The target is an Hpt domain-containing protein from Chitinimonas. The site lies mostly on its helices, where nonpolar side chains sit among charged ones.

Target sequence: MMDLHGNTTEFQERLLATFWREAQGHIDAMTPLLAWLEPAASGDNQVRALERLFREAHGLKGAAQVVDRPEIAAQSRQLERLVMSVRQCEQPITSAQAAALIDAVAATQHAVLRDKQG

Starting minibinder, 92 residues: SRLRRELLRELRRRSAEEAMPLIDKVLEIAGEGAEEVEEYLLRVIERFIEDAEEEAEEGEEVDEEYIEYIVEGLERQLQRILKVVEEEAERR

The predicted pose of the binder on its target:
Amino acid sequence: MMDLHGNTTEFQERLLATFWREAQGHIDAMTPLLAWLEPAASGDNQVRALERLFREAHGLKGAAQVVDRPEIAAQSRQLERLVMSVRQCEQPITSAQAAALIDAVAATQHAVLRDKQG
Amino acid sequence: SRLRRELLRELRRRSAEEAMPLIDKVLEIAGEGAEEVEEYLLRVIERFIEDAEEEAEEGEEVDEEYIEYIVEGLERQLQRILKVVEEEAERR
């Protein structure tokens, strides 16, 4: 219920509901990209997967900022930065980079699911 | 550096230009709730800009591409807020 004393709880709850739908879309889109992050998968598909992962992380970061979800925004930013740094090297990704990317995706997905549950 | 500070000022200017038409439209639609929504929007915009400035302070390369990247992100989020406001207005 909206409170006339400056509390826009109903409006913020509607934004949050829209956020959950969109955030679920972002984290679902990340899962199939993980198959391309292995060092052995190098090539055009890996480049495209990194580009897509960057866009998903960027979009999720912005959406989380709007609804004041700093943990999700921080995880998305970490993922976004990691993907950008890997893309800028323009070399086959290393096993360490692949592991870091997979961990960052998992942390981002977990933050969204954790926040959604509660 | 002076160039970096000029680019950050440009980021704020571009962000304000992008936001103003959307804020105006939200206020027209929101009616009696407009002051609370406006206050929320202004906080969101400032938070978004501050986060971009902090990212730049952490060593991000600030150039015109970075500014466009941030401004486009802001526009996308404001459009989402506008859609929520429009849906509330349709519910009467």

All structures and binding outcomes here are computed predictions, not assay results. Each variant mutates the binder and is compared with the running best, initially the starting design.

## Variant 1

Problem: With Phe48 to Met and Gln77 to Tyr, does predicted binding strengthen?

Solution: No, it weakens. Phe48 rests against target Gln65, and Gln77 against target Gly62, Ala63 and Val66. The variant cannot be placed reliably; tyrosine may crowd that patch.

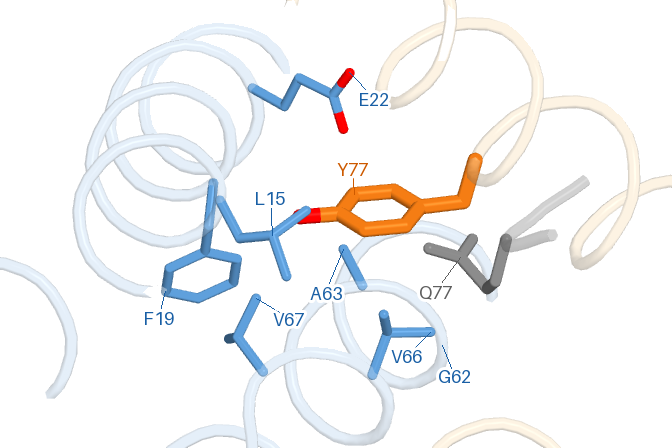
Gln77 to Tyr near target Gly62, Ala63 and Val66, with the old side chain gray, the new orange and target residues blue. Here and below, any dashes link polar atoms that lie close in one sampled model; the text counts only contacts that most of the models share.

## Variant 2

Problem: Where does Arg47 to Lys stand against the running best?

Solution: Level in predicted binding. Both positive side chains only graze target Asp68, although some contacts change elsewhere.

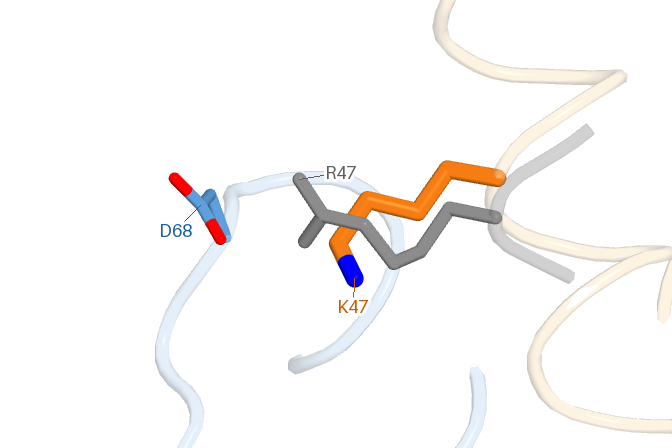
Arg47 to Lys beside target Asp68.

## Variant 3

Problem: What happens with Arg43 to Tyr and Phe48 to Arg?

Solution: Predicted binding gets weaker. Arg43 brushes target Gln12 and Phe48 meets target Gln65. The variant's placement is uncertain, leaving the cause unclear.

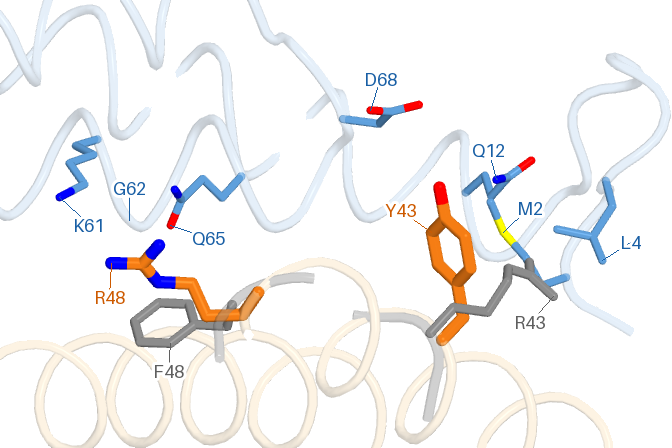
Arg43 to Tyr and Phe48 to Arg near target Gln12, Lys61 and Gln65.

## Variant 4

Problem: How does Glu36 to Asp with Glu87 to Gln compare in predicted affinity?

Solution: It closely matches the running best. The shorter Asp36 loosens packing on target Thr8, and Gln87 loses a faint contact with target Arg14. Neither contact seems essential.

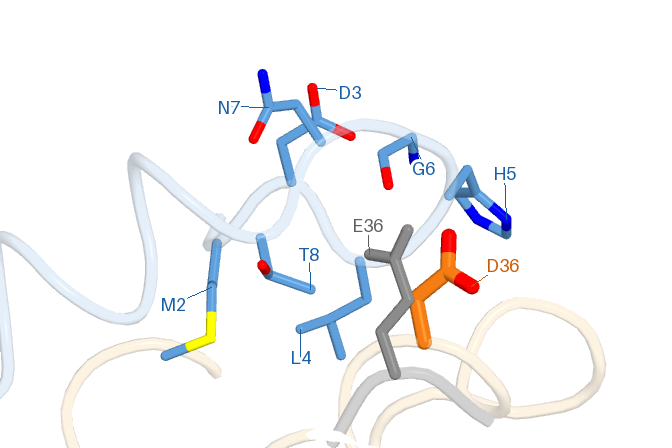
Glu36 to Asp near target Thr8.

## Variant 5

Problem: Suppose we swap Glu58 to Asp and Gln77 to Met. Is that an upgrade?

Solution: No, a predicted downgrade, with no dependable pose. Shortening Glu58 may break its salt bridge to target Arg77, or methionine may fit poorly against target Gly62.

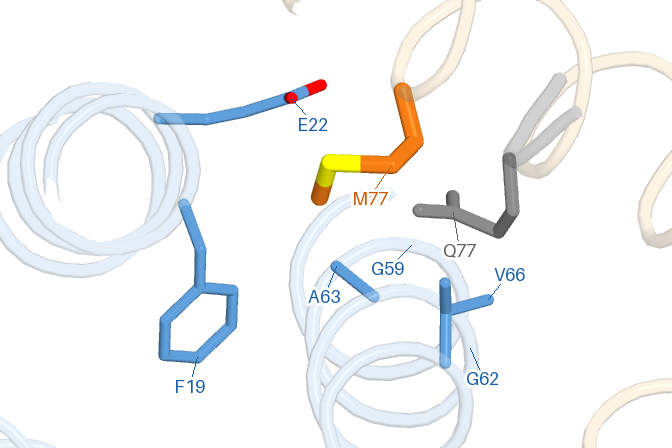
Gln77 to Met near target Gly62, Ala63 and Val66.

## Variant 6

Problem: With Glu55 to Asp and Tyr69 to His, is predicted binding weaker or stronger?

Solution: Weaker, most likely. Glu55 forms salt bridges to target Lys61 and Arg77, while Tyr69 lies against target Phe54 and His58. Smaller replacements may not reach, though their placement is uncertain.

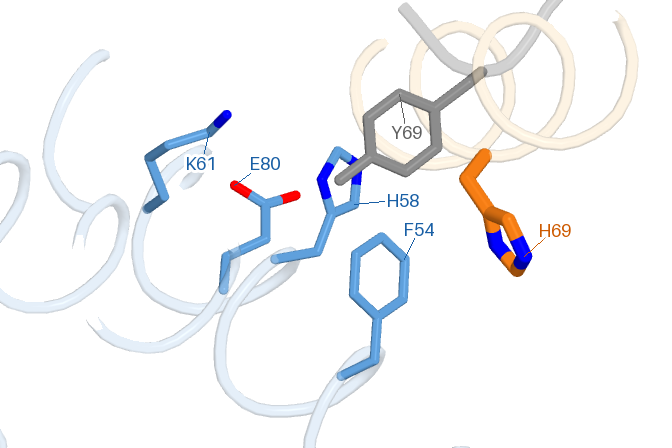
Tyr69 to His near target Phe54, His58 and Glu80.

## Variant 7

Problem: If the binder carries Phe48 to Arg and Arg80 to Ile, does predicted binding strengthen?

Solution: No, it stays about the same. As the binder shifts, position 80 trades a salt bridge to target Glu22 for packing on target Ala63 and Val66. Arg48 approaches the similarly charged target Lys61, so gains and costs may cancel.

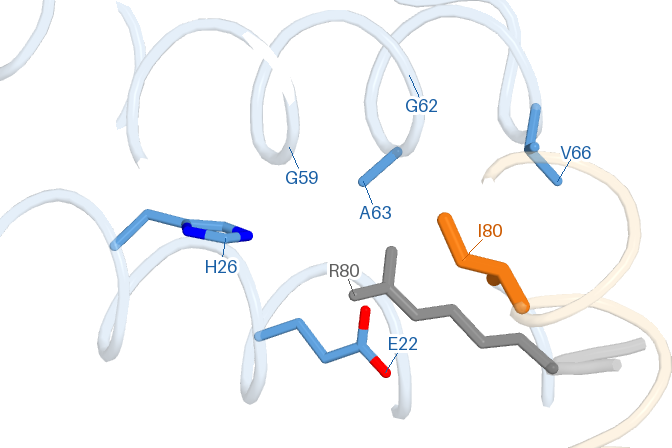
Arg80 to Ile near target Glu22, Ala63 and Val66.

## Variant 8

Problem: Where does Gly33 to Tyr stand against the running best?

Solution: Level in predicted binding. This loop position makes no lasting target contact with either residue.

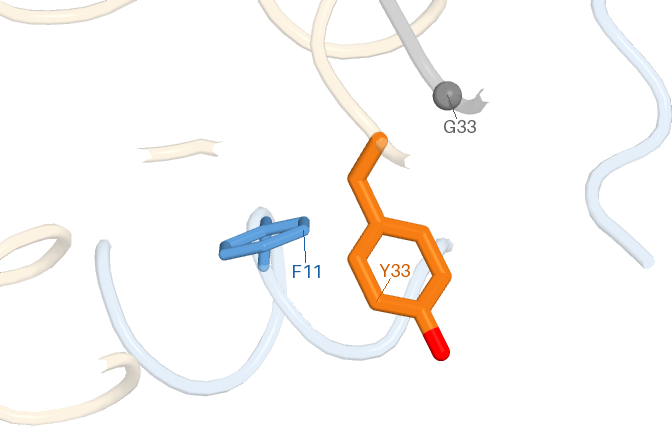
Gly33 to Tyr, with target Phe11.

## Variant 9

Problem: What happens with Ile81 to His and Glu87 to Ser?

Solution: Predicted binding weakens, and the pose becomes unreliable. Glu87 only skims target Arg14, but Ile81 nestles against target Leu15 and Val66, a greasy surface that probably disfavors polar histidine.

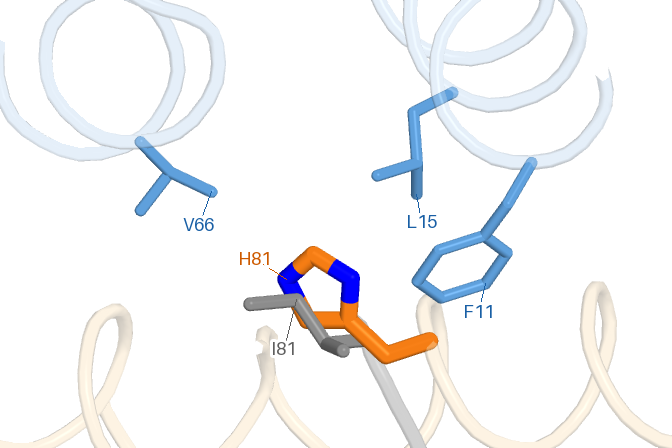
Ile81 to His near target Phe11, Leu15 and Val66.

## Variant 10

Problem: How does Val62 to Ser with Arg80 to Met compare in predicted affinity?

Solution: It outperforms the running best, and both mutations carry forward. The binder shifts, and Met80 gives up the salt bridge to target Glu22 but packs against it and target Leu15, Phe19, Ala63 and Val66. A flexible, nonpolar chain plausibly suits this pocket. Position 62 makes no steady target contact, though its contribution is not isolated.

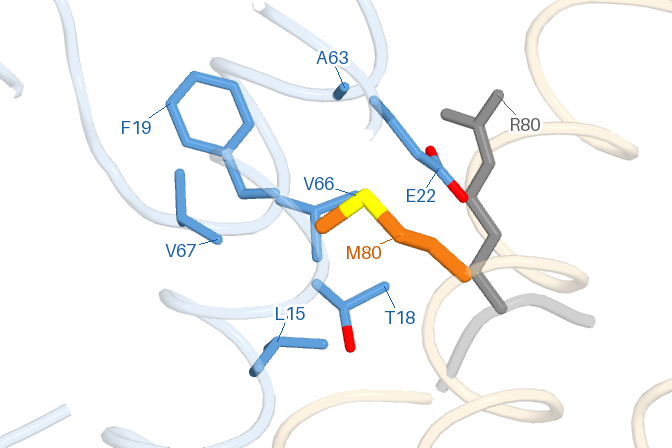
Arg80 to Met among target Leu15, Phe19, Glu22, Ala63 and Val66.

## Variant 11

Problem: Suppose we swap Arg43 to Pro and Tyr69 to Ser. Is that an upgrade?

Solution: No, a predicted downgrade. Ser69 keeps a backbone hydrogen bond to target His58 but loses the ring's packing on target Phe54 and Arg55. Pro43 loses contact with target Met1 and may distort its own helix.

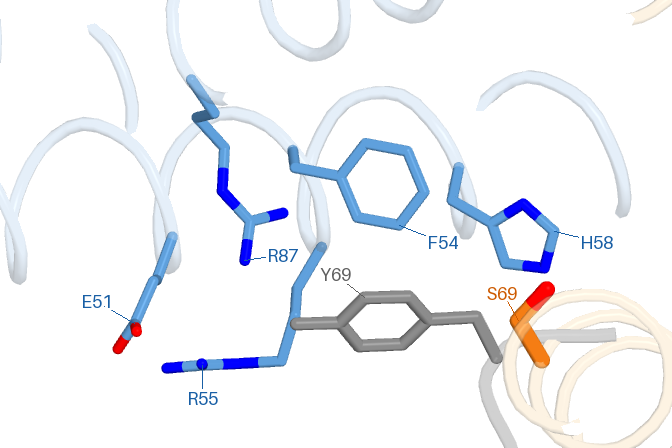
Tyr69 to Ser near target Phe54, Arg55 and His58.

## Variant 12

Problem: With Glu65 to Arg and Tyr66 to Phe, is predicted binding weaker or stronger?

Solution: Stronger, most likely, and both carry forward. Arg65 turns repulsion from target Glu51 into a salt bridge, while the reverse happens with target Arg87. Phe66 touches target Met84, as tyrosine does. The new pairing may be better placed, but either mutation could be responsible.

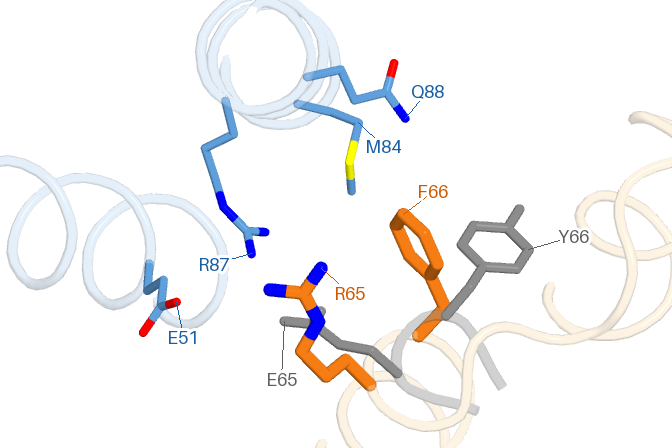
Glu65 to Arg and Tyr66 to Phe near target Glu51, Met84 and Arg87.

## Variant 13

Problem: If the binder carries Gly59 to Asp and Tyr69 to Glu, does predicted binding strengthen?

Solution: No, it weakens greatly, leaving no trustworthy pose. Gly59 sits in a loop without steady target contact. Glutamate probably cannot replace the Tyr69 ring against target Phe54 and Arg55.

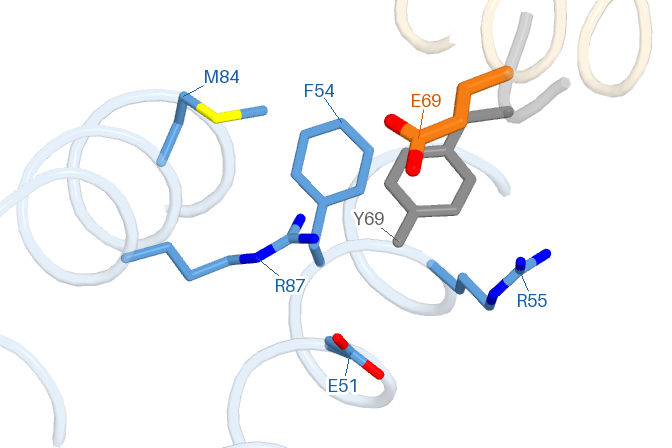
Tyr69 to Glu near target Glu51, Phe54 and Arg55.

## Variant 14

Problem: Where does Gly73 to Ala stand against the running best?

Solution: Ahead in predicted binding, so it carries forward. Gly73 grazes target His58, and alanine also brushes target Gly59. These light contacts hardly explain the gain; alanine may steady the binder's helix.

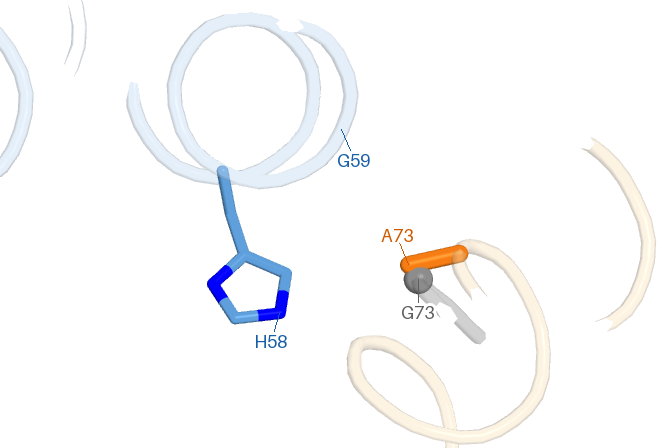
Gly73 to Ala beside target His58 and Gly59.

## Variant 15

Problem: What happens with Glu55 to Leu?

Solution: Predicted binding is roughly unchanged. Glu55 has by now lost its original salt bridges, and leucine finds no steady partner either.

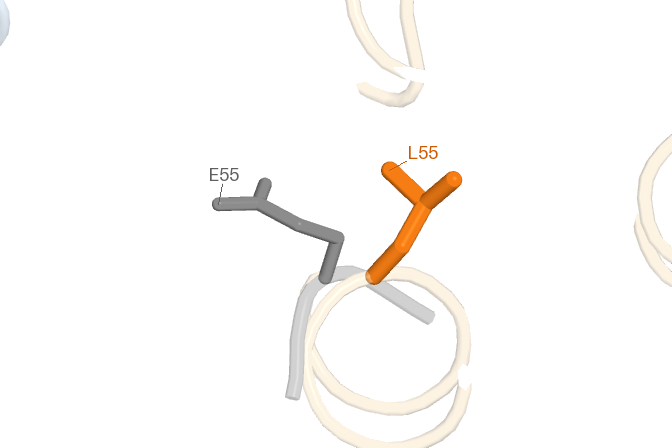
Glu55 to Leu, with no target residue close enough to draw.

## Variant 16

Problem: How does Val84 to Leu compare in predicted affinity?

Solution: It falls far short of the running best. Val84 fits among target Phe11, Arg14, Leu15 and Thr18. The variant has no reliable placement, suggesting that leucine overfills this space.

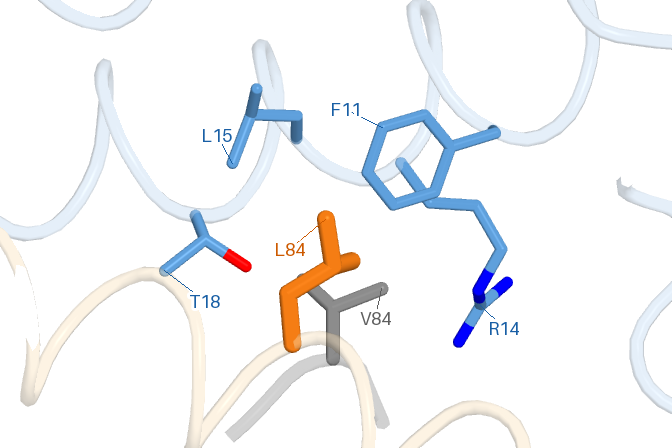
Val84 to Leu among target Phe11, Arg14, Leu15 and Thr18.

## Variant 17

Problem: Suppose we swap Gly33 to Tyr and Tyr69 to Glu. Is that an upgrade?

Solution: No, a large predicted downgrade, with an uncertain pose. Tyr33 alone is neutral in variant 8, so suspicion falls on Glu69. It removes the ring that packs on target Phe54 and hydrogen-bonds to target Glu51, whose charge may now repel it.

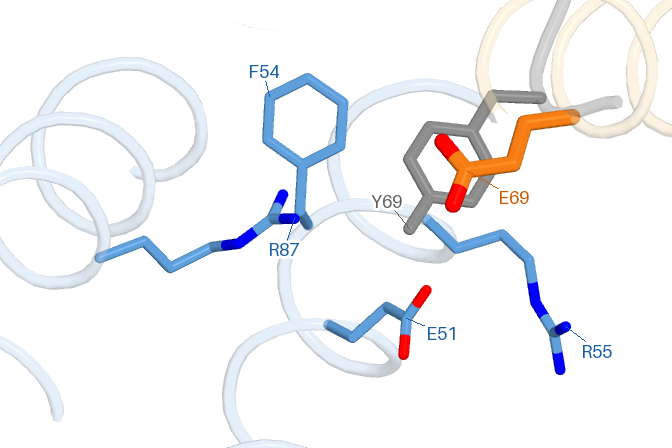
Tyr69 to Glu, laid onto the earlier design's pose, near target Glu51, Phe54 and Arg55.

## Variant 18

Problem: With Asp51 to Tyr, is predicted binding weaker or stronger?

Solution: Far weaker, most likely. Asp51 touches and hydrogen-bonds to target His58. The variant cannot be positioned with confidence; a bulky ring may spoil that close polar fit.

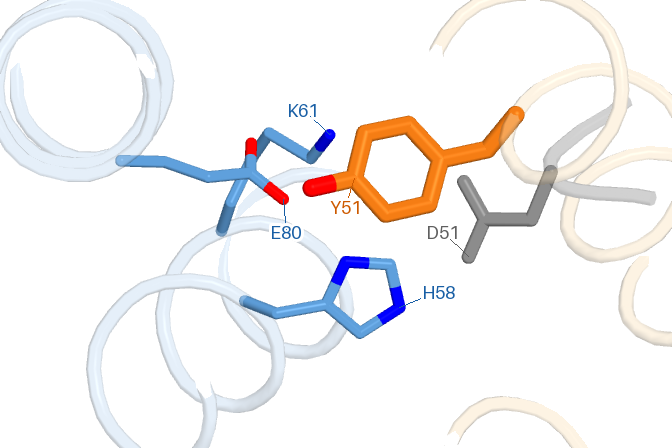
Asp51 to Tyr, laid onto the earlier design's pose, near target His58, Lys61 and Glu80.

## What the target wants

The overall best is variant 14, carrying Val62 to Ser, Glu65 to Arg, Tyr66 to Phe, Gly73 to Ala and Arg80 to Met. Its predicted binding is far better than the starting design's, with a confidently modelled interface.

Final sequence: SRLRRELLRELRRRSAEEAMPLIDKVLEIAGEGAEEVEEYLLRVIERFIEDAEEEAEEGEESDERFIEYIVEALERQLQMILKVVEEEAERR

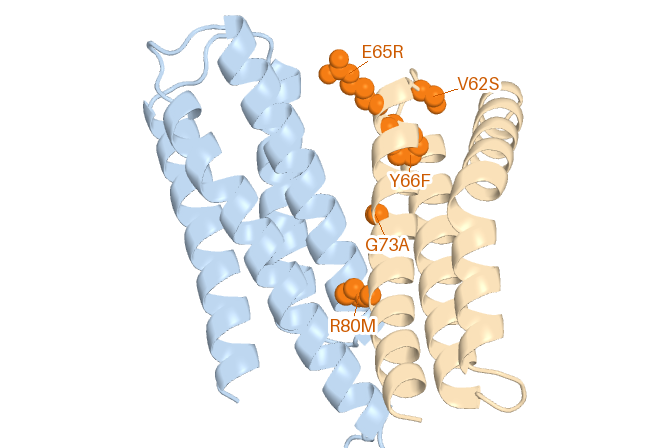
The final complex, with the target pale blue, the binder pale orange and side chains that differ from the start as orange spheres.

The predictions favor close nonpolar packing around target Phe11, Leu15, Phe19 and Val66, supplied by binder Tyr40, a flexible Met80 and a compact Val84. They also favor keeping binder Ile81 and Gln77, an aromatic Tyr69 against target Phe54, and helix-friendly alanine at binder position 73.

Around this core, the favored design has matched polar partners: binder Asp51 with target His58, binder Arg65 with target Glu51, binder Glu72 with target Arg55, and binder Arg76 with target Glu22 and Glu56.

Binder positions 33 and 55 tolerate the mutations tried there alone. The predictions argue against extra bulk at binder positions 51 and 84 and, less directly because those mutations come in pairs, against a small or acidic residue at 69.